Designing a nanobody against an XRE family transcriptional regulator

A surface that mixes charged and oily side chains poses an awkward problem: a binder must cover the greasy parts without stripping water from charges it cannot partner. This site, on an XRE family transcriptional regulator from Eubacteriales, set acids and bases beside leucine, methionine and aromatic rings. All the structures and binding outcomes here are computer predictions, and none was measured.

The target, possibly one domain of the full protein: MKAKYIGERITELRLKMEVSEYQMSYDLGHNKNYIRAITSGRSLPSVTGLFDIIDYFGLTPSEFFDTDYWNDMSEDL

The starting nanobody: QVQLVESGGGLVQAGGSLRLSCAASGFTFSRGWMHWYRQAPGKEREWVAAINPDGKYSHYADSVKGRFTISRDNAKNTVYLQMNSLKPEDTAVYYCNVVLYIPGGGLKSYWGQGTQVTVSS

Numbering runs sequentially along each chain, not by an antibody scheme. Every mutation was in the binder, mostly in its three binding loops, CDR1 to CDR3.

Round 1. Ala50Leu/Tyr101Phe produced far weaker predicted binding than the starting design. In CDR3, Tyr101 had rested against the target's Leu59, Glu63 and Asp66 and hydrogen-bonded to Asp66, while Ala50 in CDR2 grazed the target's Met17. The variant had no reliable pose. Losing the tyrosine hydroxyl or crowding position 50 could each explain that.

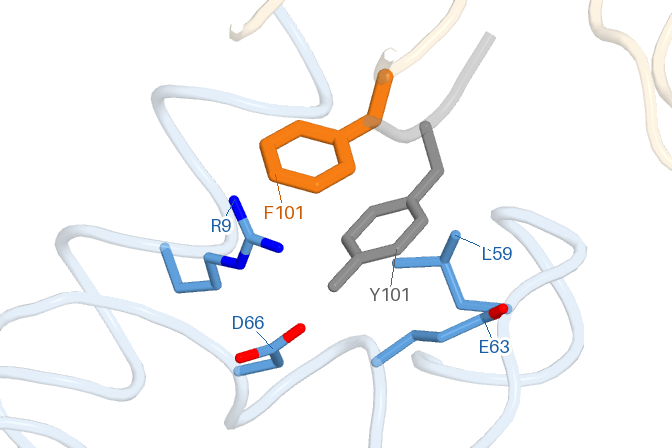
Tyr101Phe overlaid on the earlier pose near target Arg9, Leu59, Glu63 and Asp66, with the old side chain gray, the new one orange and target residues blue. In every panel, a dashed line is a polar contact in that particular model; the text follows the consensus of the predictions, so the two can differ.

Round 2. Once Pro53Gln was made, the binder was expected to grip more tightly, and it became the best design so far. Both residues at this CDR2 position only brushed the target's Tyr56, Phe57 and Gly58, and the binder's Trp33 stopped packing against Phe57. The contacts did not explain the gain.

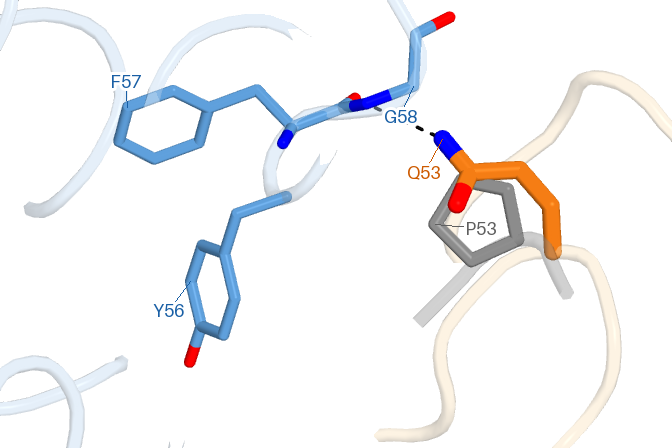
Pro53Gln beside target Tyr56, Phe57 and Gly58.

Round 3. Trp33Met/His35Gly reduced predicted binding and was dropped. In CDR1, Trp33 had covered the target's Met17 and Tyr56, and His35 had lain against Met17 and Glu18. The new methionine reached only Met17, and the glycine made no lasting contact. Removing both rings probably left this patch poorly covered.

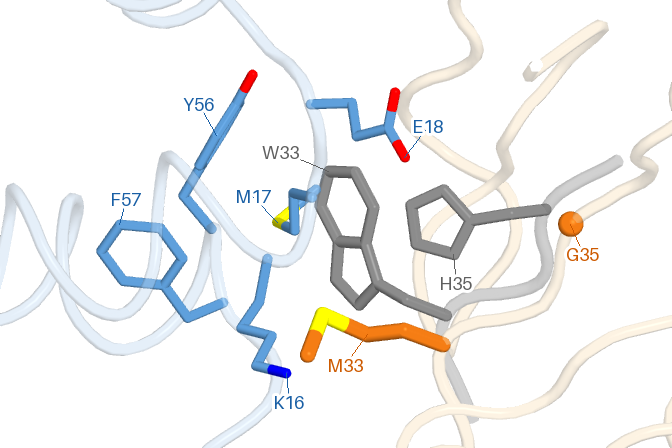
Trp33Met/His35Gly with target Lys16, Met17, Glu18, Tyr56 and Phe57.

Round 4. Leu107Asp/Ser109Glu rendered the modelled binder far less sticky, and it was discarded. In CDR3, Leu107 had nestled against the target's Leu13 and Lys16, while Ser109 skimmed Lys16. No dependable pose emerged. Aspartate would be a poor replacement for leucine against an oily neighbor, though the two changes were not tested separately.

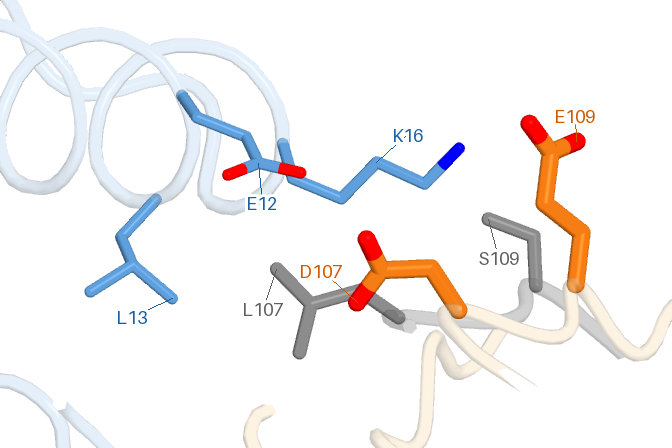
Leu107Asp/Ser109Glu overlaid on the earlier pose near target Glu12, Leu13 and Lys16.

Round 5. According to the model, Gly32Leu/Lys108Glu likely had little effect on binding, so it was not kept. Neither position 32 in CDR1 nor 108 in CDR3 held a steady target contact before or after. The binder's Leu107 gained packing on the target's Glu12, without evident benefit.

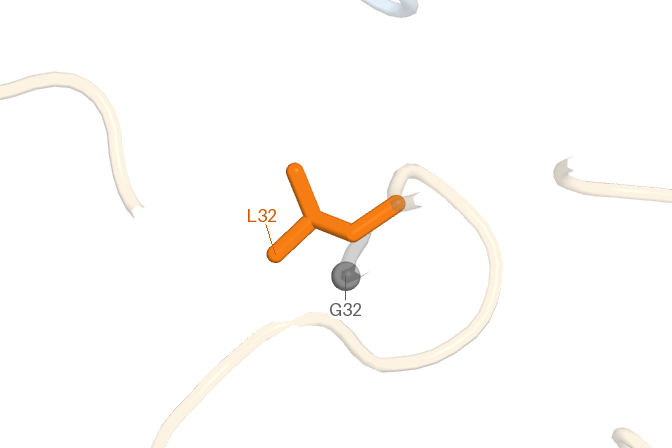
Gly32Leu, with no target residue close enough to draw.

Round 6. The Tyr57Val variant was predicted to be a far worse binder than the best design so far. This CDR2 tyrosine had leaned on the target's Asp27 and Tyr56, and with valine the model could not place the binder confidently. A short, branched side chain presumably lacked the ring's reach and broad face.

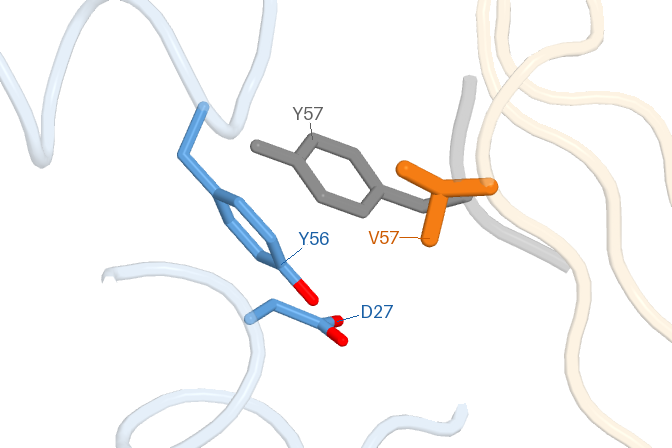
Tyr57Val overlaid on the earlier pose near target Asp27 and Tyr56.

Round 7. Ala50Pro/Tyr101Arg gave much weaker computed binding and was rejected. The light touch of Ala50 on the target's Met17 and the contacts of Tyr101 with its Leu59, Glu63 and Asp66 gave way to an uncertain pose. Arginine might seem suited to those acids, but it could not be judged apart from a proline that may have distorted the backbone.

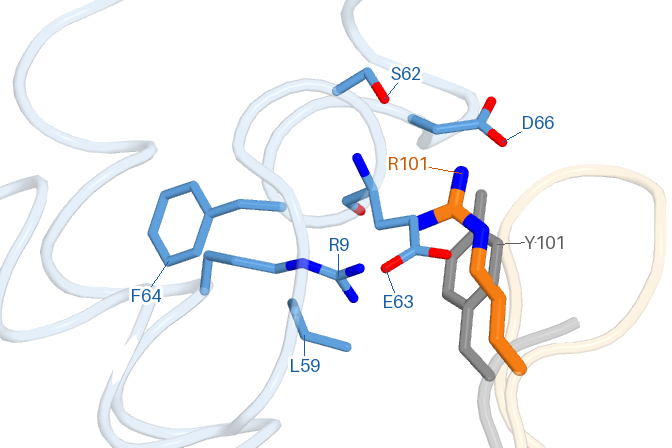
Tyr101Arg overlaid on the earlier pose near target Arg9, Leu59, Glu63 and Asp66.

Round 8. With Gly32Ser/Ser109Glu, the binder was expected to hold on more tightly, and both mutations were carried forward. Where Ser109 had barely reached the target's Lys16, glutamate formed a salt bridge; Ser32 stayed clear of the target. The binder's Leu107 picked up target Glu12, while its Val99 lost target Met17. The charge pair was a plausible, though not isolated, cause, and it made Leu107Asp the likelier culprit in round 4.

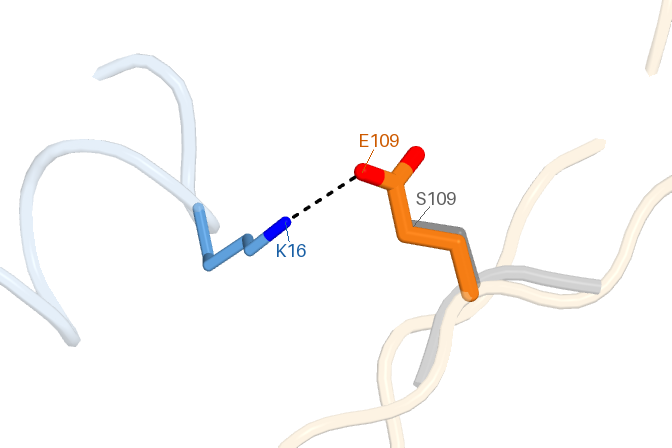
Ser109Glu beside target Lys16.

Round 9. Gly105Ala left predicted binding about the same and was not adopted. The backbone of this CDR3 glycine had hydrogen-bonded to the target's Arg9 and Asp66. Alanine lost both bonds, and neighboring Gly104 and Leu107 also lost contacts. The binder's Gln53 gained a bond to the target's Tyr56 backbone and packing on Gly58, perhaps compensating.

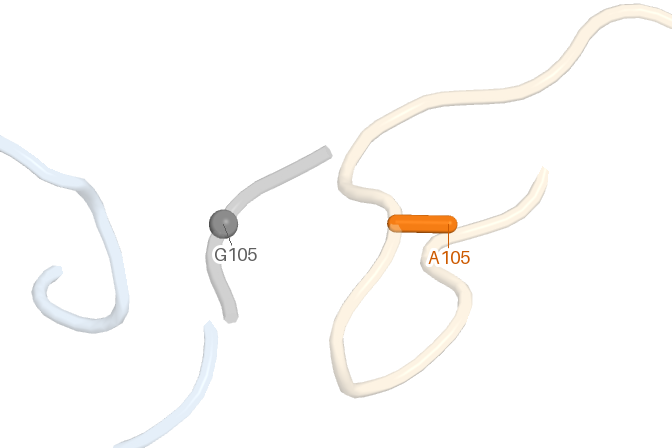
Gly105Ala with the old binder overlaid on the new pose, and no target residue close enough to draw.

Round 10. Gln53Arg made the binder less sticky in the model, so glutamine stayed. By now Gln53 was hydrogen-bonding to the backbone of the target's Asp55, and arginine traded this for a salt bridge with the same residue. The charge pair may not have repaid the cost of immobilizing a long, well-hydrated side chain.

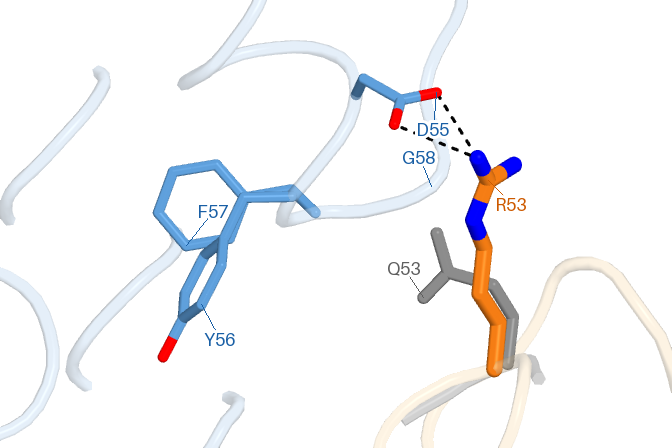
Gln53Arg with target Asp55, Tyr56, Phe57 and Gly58.

Round 11. The model indicated that Tyr57Asn/Pro103Tyr likely diminished binding greatly, and the pair was dropped. Tyr57 had packed against the target's Asp27 and Tyr56 and bonded to the Asp27 backbone, while Pro103 in CDR3 grazed the target's Asp66. No convincing pose remained. Round 6 suggested that losing the tyrosine could suffice, although position 103 may have contributed.

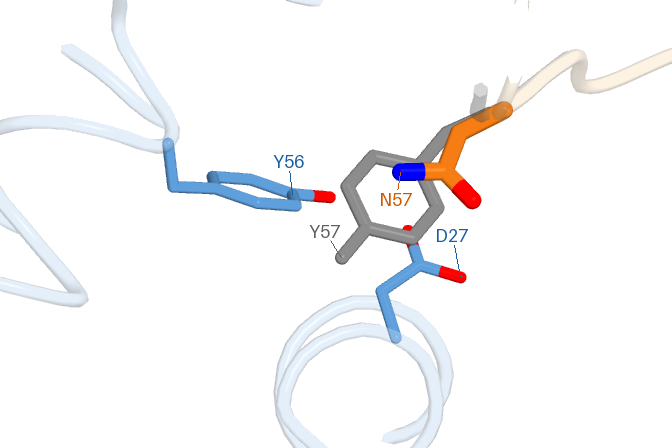
Tyr57Asn overlaid on the earlier pose near target Asp27 and Tyr56.

Round 12. The Gly104Ser variant was predicted to bind about as well as the best design so far, which stayed in place. Both residues hydrogen-bonded to the target's Asp66 through their backbone, so this CDR3 contact apparently did not require glycine.

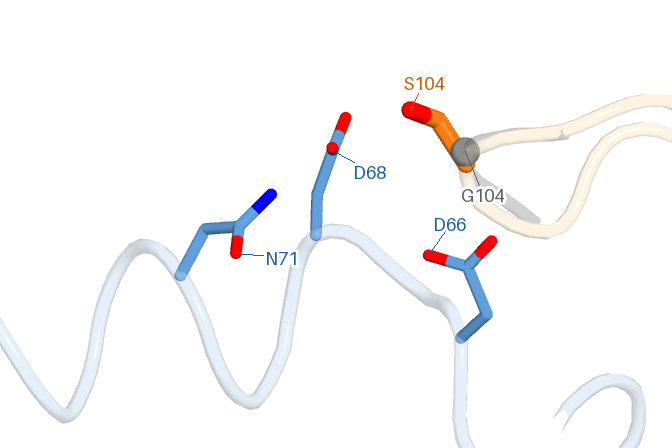
Gly104Ser near target Asp66, Asp68 and Asn71.

Round 13. Trp33Met/Gln53Met resulted in far weaker predicted binding and was set aside. Trp33 had packed on the target's Met17 and Tyr56 and bonded to the Tyr56 backbone, while Gln53 bonded to the target's Asp55 backbone. The variant's pose was unreliable. Methionine could replace neither side chain as a hydrogen-bond donor, which may explain the loss.

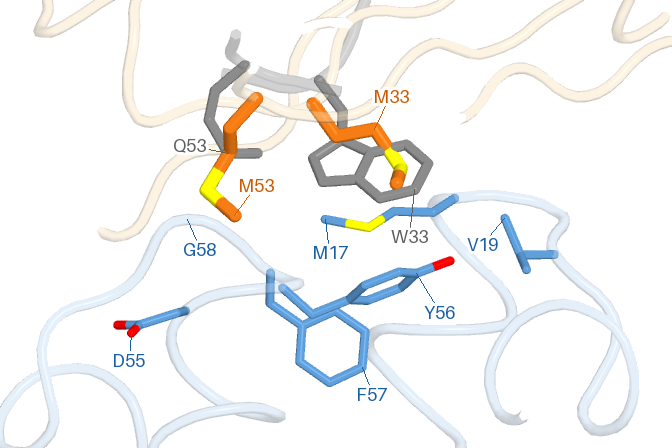
Trp33Met/Gln53Met with target Met17, Val19, Asp55, Tyr56, Phe57 and Gly58.

Round 14. After Asn52Thr/Val99Lys, the computed grip tightened, making this the best design so far. In CDR3, Val99 had touched only the target's Lys16, whereas lysine also reached Met17, probably through its long hydrocarbon stem. In CDR2, Thr52 brushed the target's Tyr56, where asparagine had made no steady contact. The binder's Trp33 gained target Val19, while its Arg31 and Leu107 lost target Gly58 and Glu12, respectively. Neither mutation could be credited alone.

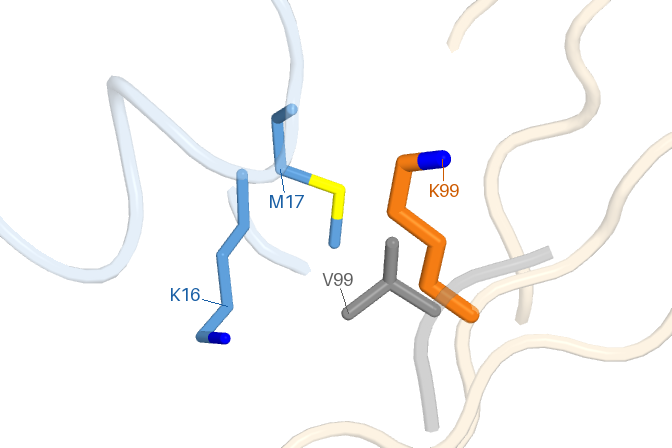
Val99Lys beside target Lys16 and Met17.

Round 15. His35Asp/Gly104Asn sharply reduced predicted binding and was rejected. Asn104 kept the backbone bond to the target's Asp66 and added hydrogen bonds to its Asp68 and Asn71. But Asp35 scarcely touched the target's Met17 and lost Glu18, and the binder's Tyr37 and Lys99 lost packing on that same pair. An acid near Glu18 plausibly cost more than the extra bonds returned.

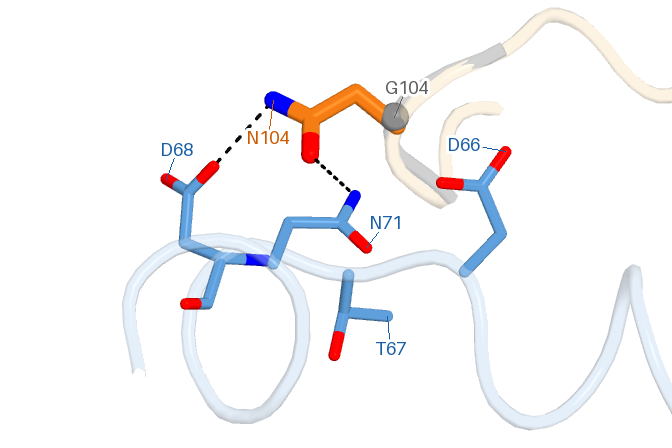
Gly104Asn near target Asp66, Thr67, Asp68 and Asn71.

Round 16. Tyr57Pro left the modelled binder far less sticky, so tyrosine stayed. Proline still packed against the target's Asp27 but lost the hydrogen bond to its backbone. As with valine and asparagine, a smaller residue seemed unable to stand in for the long aromatic side chain.

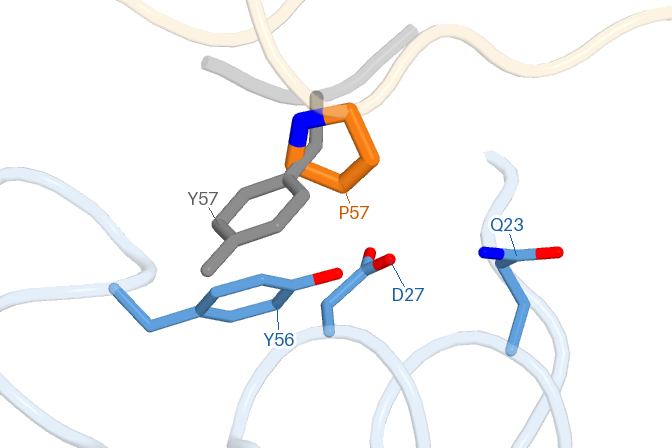
Tyr57Pro near target Gln23, Asp27 and Tyr56.

Round 17. By the model's account, His35Leu/Gly104Ala likely made little difference to binding, and it was not kept. Leucine preserved histidine's packing on the target's Met17 and Glu18, alanine preserved the backbone bond to its Asp66, and the binder's Lys99 gained a bond to the target's Lys16 backbone. Set against glycine and aspartate, leucine suggested that position 35 mainly needed uncharged bulk.

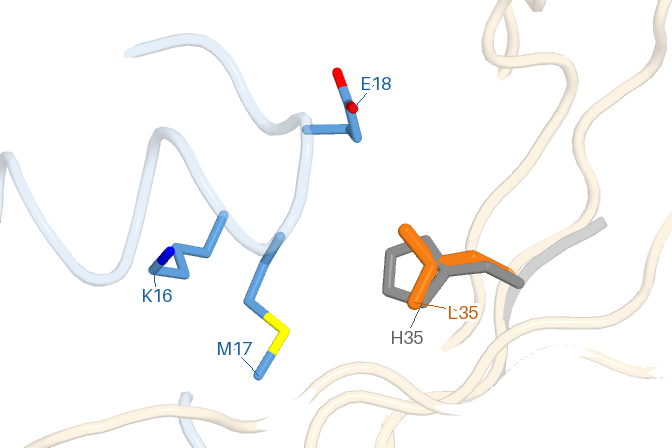
His35Leu beside target Lys16, Met17 and Glu18.

The best design overall came from round 14. It carried Gly32Ser/Asn52Thr/Pro53Gln/Val99Lys/Ser109Glu, had a confidently modelled interface, and was predicted to bind far better than the start.

Its sequence: QVQLVESGGGLVQAGGSLRLSCAASGFTFSRSWMHWYRQAPGKEREWVAAITQDGKYSHYADSVKGRFTISRDNAKNTVYLQMNSLKPEDTAVYYCNVKLYIPGGGLKEYWGQGTQVTVSS

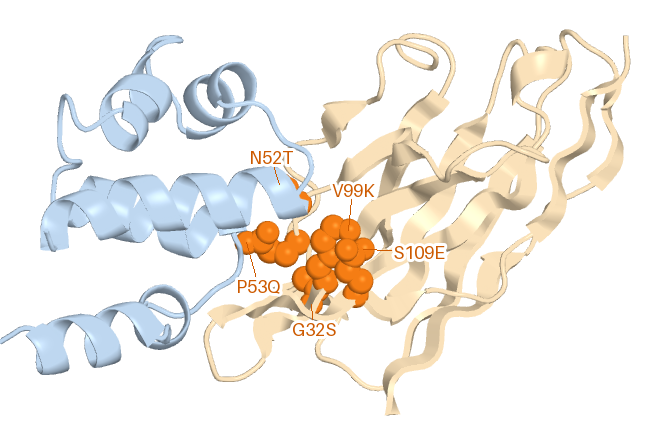
The final complex, with the target pale blue, the binder pale orange and side chains that differ from the start as orange spheres.

The predictions favored a binder that covered the target's Lys16 to Val19 stretch with substantial side chains: tryptophan at 33, histidine or leucine at 35 and lysine at 99, with framework Tyr37 and Trp47 against target Glu18. The binder's Tyr57 had the clearest support, holding target Asp27 alongside the binder's His59. Glutamine was preferred at 53, by the target's Asp55 backbone.

On the CDR3 side, the predictions favored keeping Leu107 against target Leu13 and Lys16, and Tyr101 against target Glu63 and Asp66, although both were only changed in pairs. Position 104 bonded through its backbone and accepted small residues. Glu109 arrived with a gain, but its salt bridge was not among the final design's contacts.

The changes to avoid, by these predictions, were shrinking Tyr57, replacing Gln53 with arginine and, less certainly, giving up Trp33 or putting acids at 35 or 107. Extra polar contacts did not by themselves ensure tighter predicted binding.